Target, a DUF1330 domain-containing protein from Pseudomonadota: MNNPALFVAEFEISDAEGMTPYLTQIGATLEPFGGRLVSLDHNVVSLEGDTVKGGMAVIAFDDMEKAQAWYHSAAYQAIIPIRQKAARTRAYIIDGLAQ

Starting binder, a nanobody of 126 residues: EVQLLESGGGEVQPGGSLRLSCAASGFSFSLSVLSWYRQAPGKQREWVSTIWPGGGTYYAESVKGRFTISRDNAKNTLYLQMSSLRAEDTAVYYCAAIDLGPLLRPGGRLENKEYWGQGTLVTVKP

Predicted structure:
Amino acid sequence: MNNPALFVAEFEISDAEGMTPYLTQIGATLEPFGGRLVSLDHNVVSLEGDTVKGGMAVIAFDDMEKAQAWYHSAAYQAIIPIRQKAARTRAYIIDGLAQ
Amino acid sequence: EVQLLESGGGEVQPGGSLRLSCAASGFSFSLSVLSWYRQAPGKQREWVSTIWPGGGTYYAESVKGRFTISRDNAKNTLYLQMSSLRAEDTAVYYCAAIDLGPLLRPGGRLENKEYWGQGTLVTVKP
Repeated sequence: MNNPALFVAEFEISDAEGMTPYLTQIGATLEPFGGRLVSLDHNVVSLEGDTVKGGMAVIAFDDMEKAQAWYHSAAYQAIIPIRQKAARTRAYIIDGLAQ
Repeated sequence: EVQLLESGGGEVQPGGSLRLSCAASGFSFSLSVLSWYRQAPGKQREWVSTIWPGGGTYYAESVKGRFTISRDNAKNTLYLQMSSLRAEDTAVYYCAAIDLGPLLRPGGRLENKEYWGQGTLVTVKP
């Protein structure tokens, strides 16, 4: 039974035009690893701690190995600079429980 | 006004093929994550396939190898080519879109989470 893994990114876009190539290329980088968009939201309800200032994205993978392999893949690594130039991000991968 | 209109449903024999279309307007089609879902009578709606901006595709295991999702950004149309159809594929098929275009405007944010069509019925005869 595989434990799902979630790539979670908090993002604040500072250059919307510059972000476009990232958004048009990320899907192709995800396909070999089975990444699937679970959530994309700017209406984050802040309850405790620091407020999320922009949006959040959640991408699910079948397991941690797939999520990490995607992140470190040549294809995704090639587009990270586009995102980092156009947006401030804080990103991490969390492991899930068997469902 | 946002519109998603499915067509191409109908009756087909087992092993047959159908091509579904979803005509879209009123949002940034080329910058949308587009999906097909289906709902058989008495069952929960289930995800079938997704295509990302730029063409990356992903399929439910039950349809992999038999269905092909594609998009034509010039015609603002999403497609689902279905082949080797089985009785369990009988369902109402819906297209859905998550428009990423609003994120690419200054101060932009996602205004709506997901747009949905009204559905088209596919019946695979016994």

The site spans a helical stretch of the target around L23 to E31, strand residues including L37 and L40, and a loop bearing H42 and N43. At the start, the binder's CDR2 lies against the helix and adjacent strand, framework W47 rests on target R36, and CDR3 reaches target L23, L40, H42 and N43. Numbering is sequential along each chain, and all swaps are in the binder. Every structure and effect on binding is computed, not measured.

## Design 1: S28->T

S28->T is expected to leave the complex about as stable as before. Neither side chain at this CDR1 position steadily touches the target, although the pose shifts and binder Y58 gains contact with target G35. The start remains the working design.

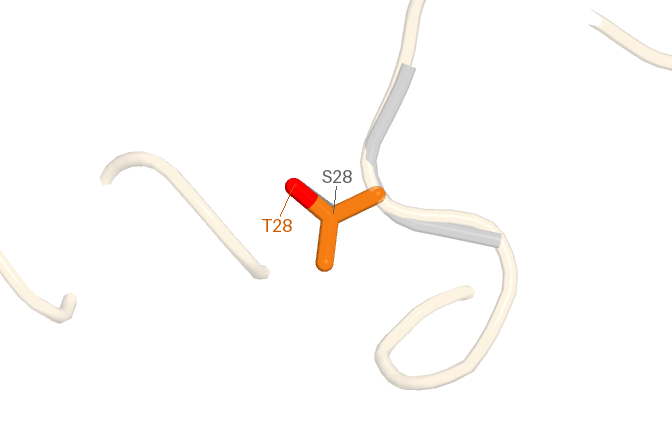
S28->T, with the old side chain gray and the new one orange; target residues, blue in other close-ups, are too distant to be drawn. The close-ups each come from a single predicted structure, whose polar contacts are dashed; the description keeps to bonds found in a majority of the models.

## Design 2: W52->N, T57->N, Y58->E

Together, W52->N, T57->N and Y58->E greatly weaken predicted binding. In the working design, W52 covers target I26, G27, L30 and L37, T57 hydrogen-bonds to target E31, and Y58 lies against target G34 and R36. The variant cannot be placed reliably. Losing aromatic packing in CDR2 is a plausible cause, but no swap can be singled out.

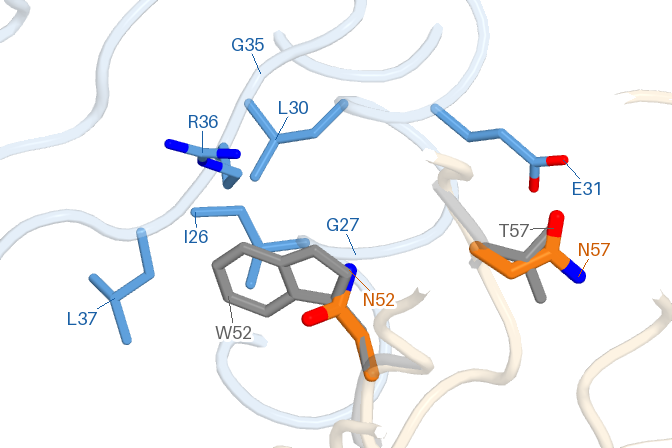
W52->N and T57->N, laid onto the earlier pose beside target I26, G27, L30, E31 and L37.

## Design 3: G108->N

Upon G108->N, the modelled complex forms about as readily. Both residues at this CDR3 position only graze target H42. A shift in pose brings binder I98 onto target L37 and binder L103 onto target F11, without net benefit.

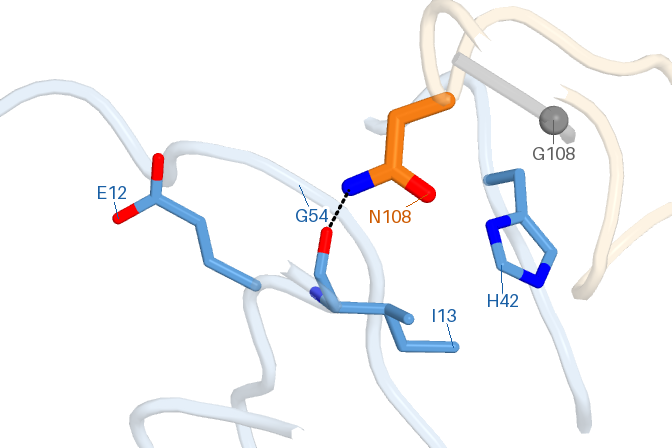
G108->N, with target E12, I13, H42 and G54.

## Design 4: G56->A

With G56->A, the binder is predicted to bind far less avidly. G56 in CDR2 skims target G27, A28 and E31, and the alanine variant has no reliable pose. Glycine may allow a close approach or backbone turn that matters in this design.

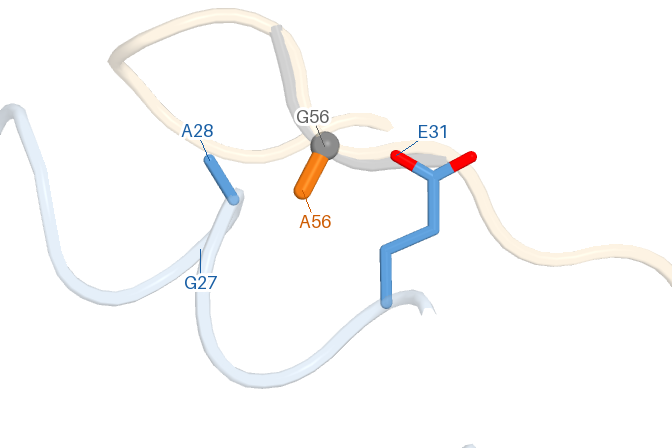
G56->A, laid onto the earlier pose beside target G27, A28 and E31.

## Design 5: G56->F

G56->F is expected to weaken the complex. Again, no dependable pose emerges. The bulky ring costs less than alanine's methyl group, so size alone does not explain the losses.

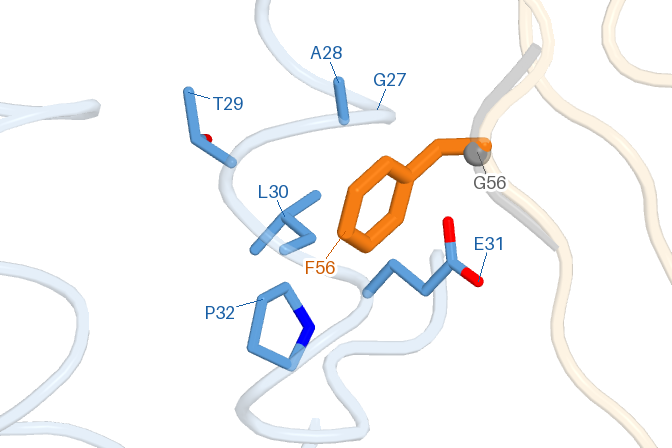
G56->F, laid onto the earlier pose beside target G27 through P32.

## Design 6: L103->F

L103->F weakens computed binding. In CDR3, the leucine contacts target L40 and H42, whereas the phenylalanine sits on target I26, G27, L30 and L37, the patch that binder W52 occupies in the working design. Binder Y58 now reaches target H42, which suggests a less favorable rearrangement of the interface.

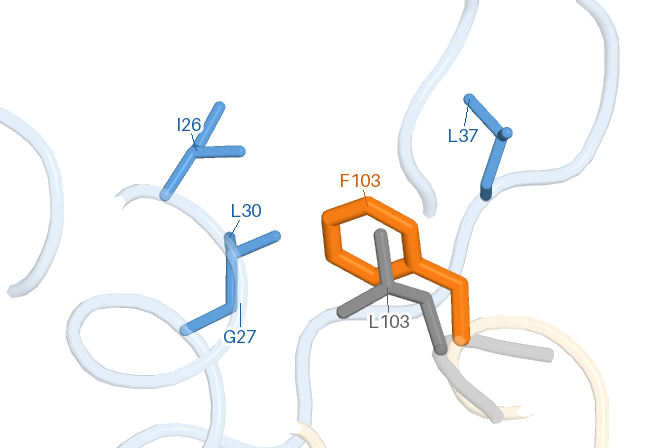
L103->F, with the old binder laid onto the new pose beside target I26, G27, L30 and L37.

## Design 7: S28->T, L104->A, K113->R

Upon S28->T, L104->A and K113->R, the modelled complex forms far more readily, and this becomes the working design. L104 rests against target L23, while A104 only brushes target A16, E17, T20 and L23. Neither T28 nor R113 makes steady contact. The pose shifts, and binder Y58 gains hydrogen bonds to the backbone of target L30 and E31. The smaller alanine may let the binder settle, though this design cannot separate the swaps.

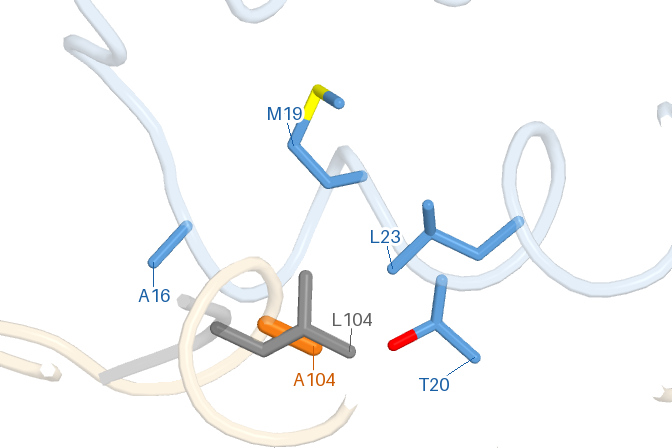
L104->A, with target A16, M19, T20 and L23.

## Design 8: L110->G

With L110->G, the binder is expected to bind less avidly. This CDR3 leucine lies across target L40, D41 and H42, whereas glycine scarcely reaches target H42 and N43. New contacts from binder P102 and L103 to target H42 apparently fail to replace the lost side chain.

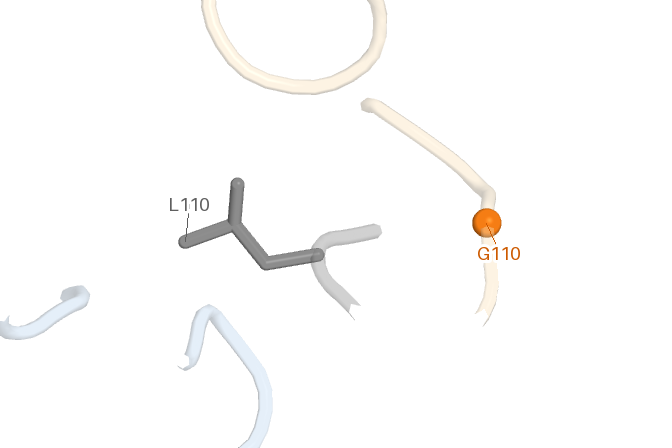
L110->G, with the old binder laid onto the new pose and no target residue near enough to draw.

## Design 9: A104->L

A104->L is expected to weaken the complex. The restored leucine touches target A16, T20 and L23 only lightly, the pose shifts, and binder L103 loses its packing against target L23. This reversal isolates A104 as a contributor to the gain in design 7, perhaps because it leaves room for its neighbor.

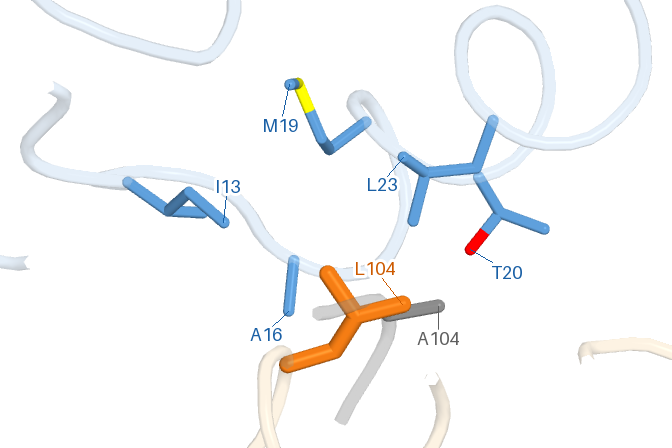
A104->L, with target I13, A16, M19, T20 and L23.

## Design 10: A104->S

A104->S leaves predicted binding essentially unchanged. Serine keeps alanine's glancing contacts with target A16, E17, T20 and L23, suggesting that small size matters more here than polarity. The working design retains A104.

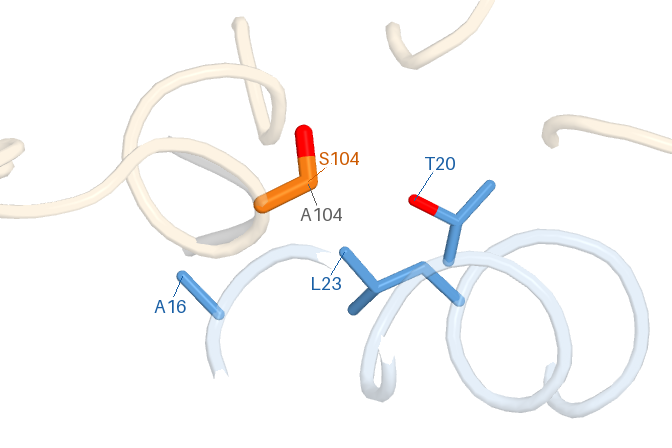
A104->S, with target A16, T20 and L23.

## Design 11: G56->Q, Y58->M, R109->Y

Upon G56->Q, Y58->M and R109->Y, the modelled complex forms about as readily, and none is carried forward. Q56 settles against target G27, A28 and E31. M58 still contacts target L30 and E31 but lacks tyrosine's hydrogen bonds, and Y109 loses arginine's bond to target N43. Gains and losses may cancel, and position 56 evidently can hold a side chain in this context.

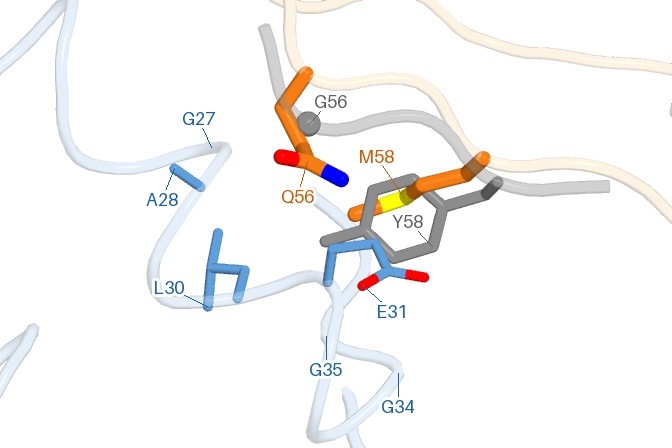
Y58->M and G56->Q, with target G27, A28, L30, E31, G34 and G35.

## Design 12: T57->H

With T57->H, the binder is predicted to bind much as before. The backbone hydrogen bond to target E31 gives way to a light touch, and binder Y58 loses its bond to target L30. These polar contacts therefore seem to add little. T57 stays.

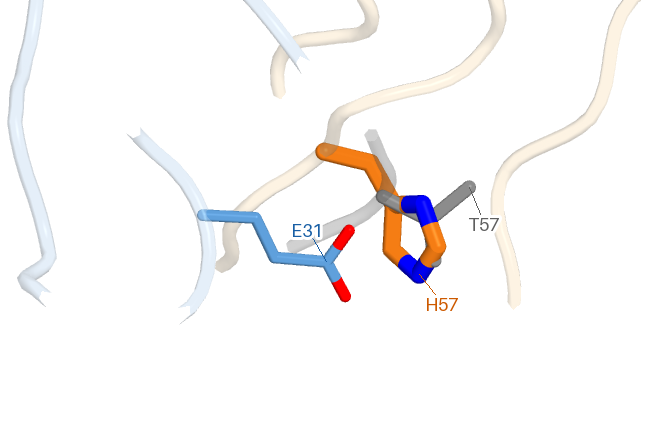
T57->H, with target E31.

## Design 13: Y58->L

Y58->L is expected to strengthen the complex, and it joins the working design. Leucine keeps the contact with target G34 but gives up tyrosine's packing and hydrogen bonds at target L30 and E31. The contacts do not explain the gain; a compact nonpolar side chain may simply be easier to accommodate.

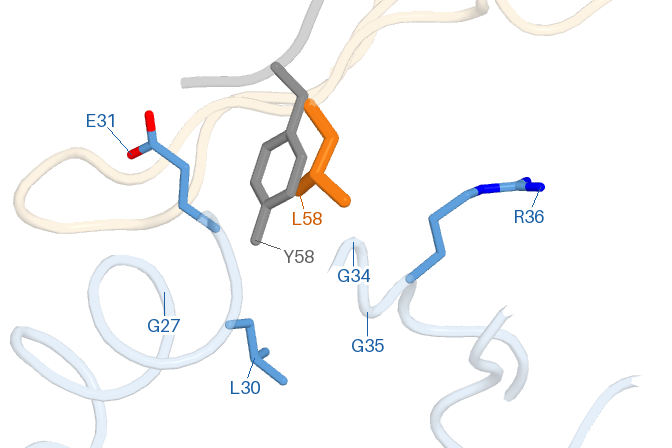
Y58->L, with target G27, L30, E31, G34, G35 and R36.

## Design 14: R105->Y

R105->Y weakens computed binding. Both side chains merely graze target A16, but binder R109 loses its packing against target H42. The cost may be indirect, arising from the shape or charge of CDR3.

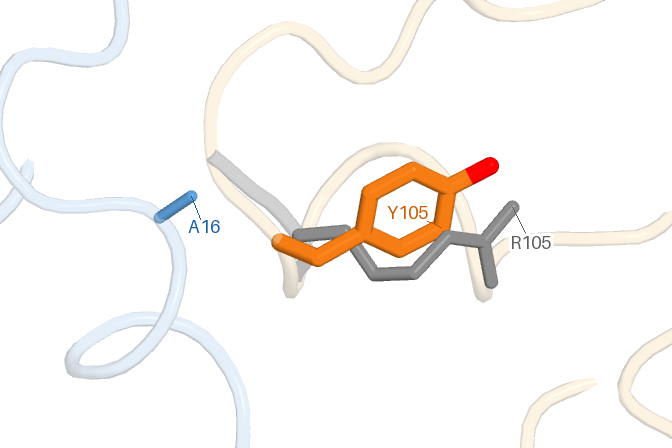
R105->Y, with target A16.

## Design 15: A104->S

Upon A104->S, now alongside binder L58, the modelled complex forms about as readily. The light contacts with target A16, E17, T20 and L23 persist, again consistent with room for either small residue. Alanine is retained.

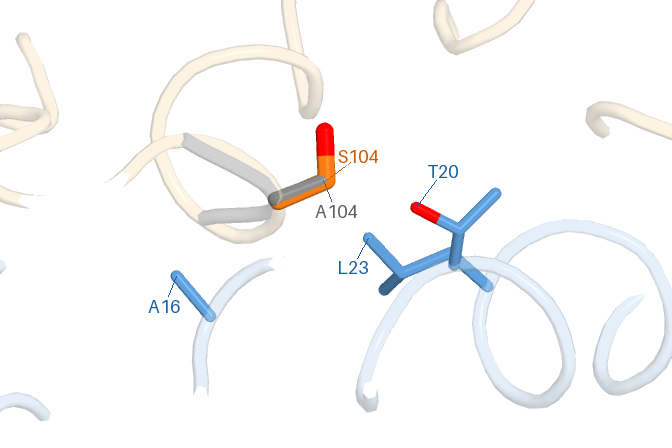
A104->S, beside target A16, T20 and L23.

## Design 16: P106->H

With P106->H, the binder is expected to bind about as avidly. Proline rests on target E17, whereas histidine finds no steady partner, and binder N112 loses its packing against target D41. Both contacts appear dispensable, but the swap is not kept.

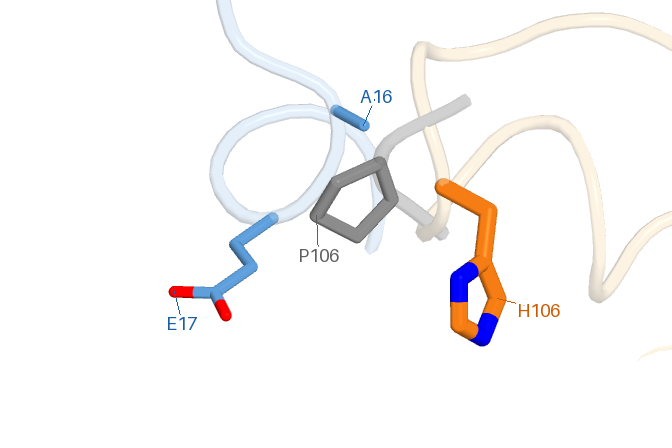
P106->H, with target A16 and E17.

## Design 17: L100->F, P106->L, L110->F

L100->F, P106->L and L110->F together are expected to weaken the complex severely. The pose changes: F100 contacts target L23, I26 and L37 instead of L23 and L40, L106 loses touch with target E17, and F110 leaves target L40, D41 and H42 for G27. The rings may not fit where the leucines sit, although individual effects are unresolved.

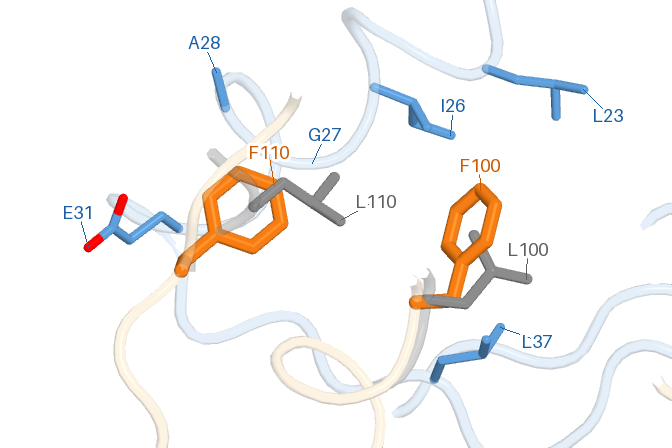
L110->F and L100->F, with the old binder laid onto the new pose beside target L23, I26, G27 and L37.

## Design 18: I98->Q, L100->Y, L103->Y

Combined, I98->Q, L100->Y and L103->Y greatly weaken predicted binding. Q98 loses isoleucine's packing against target L37, Y100 still meets target L23 and L40, and Y103 trades target F11 and L23 for A16 and H42. Binder R109 and L110 also lose contacts. Added polarity and bulk probably suit this hydrophobic surface poorly, though no swap is isolated.

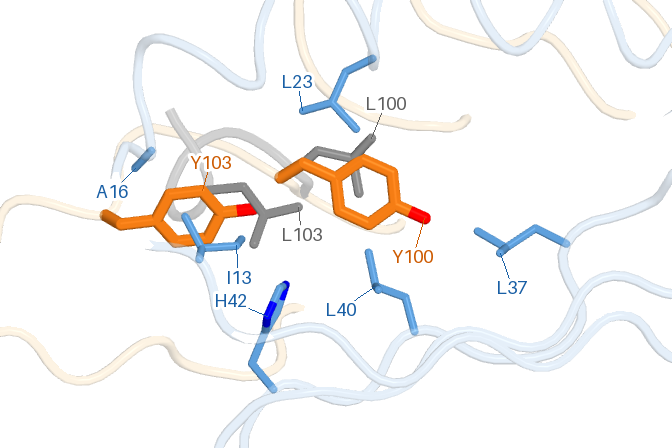
L103->Y and L100->Y, with the old binder laid onto the new pose beside target I13, A16, L23, L37, L40 and H42.

## Overall result

Design 13 is the best, with predicted binding far stronger than at the start and a confidently modelled interface. It carries S28->T, Y58->L, L104->A and K113->R.

Final binder: EVQLLESGGGEVQPGGSLRLSCAASGFTFSLSVLSWYRQAPGKQREWVSTIWPGGGTLYAESVKGRFTISRDNAKNTLYLQMSSLRAEDTAVYYCAAIDLGPLARPGGRLENREYWGQGTLVTVKP

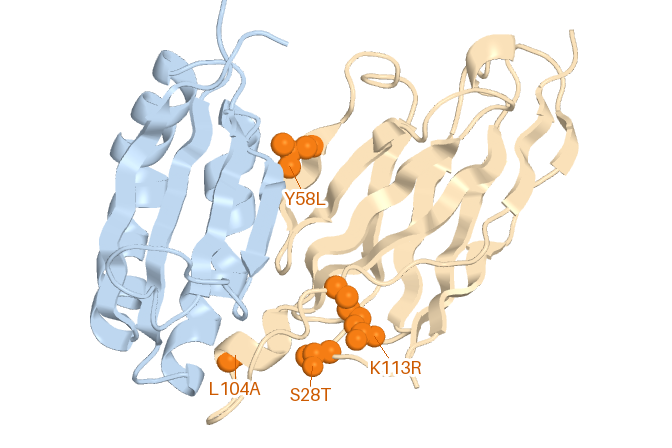
The final complex, with the target pale blue, the binder pale orange and side chains that differ from the start as orange spheres.

The predictions favor a largely hydrophobic interface. Binder W52 covers target I26, G27, L30 and L37, while aliphatic I98, L100, L103 and L110 in CDR3 spread over target F11, I13, L23, L37 and L40. Binder R109, L110 and N112 add hydrogen bonds around target D41 and H42.

On the binder, the predictions also favor alanine or serine at 104, leucine over tyrosine at 58, and arginine over tyrosine at 105. Glycine is the safest choice at 56, where alanine and phenylalanine are costly, while 28, 57, 106 and 108 tolerate the single swaps tried. They argue against removing the L110 side chain, making both CDR2 aromatics at 52 and 58 small and polar, or replacing the CDR3 leucines with aromatic rings.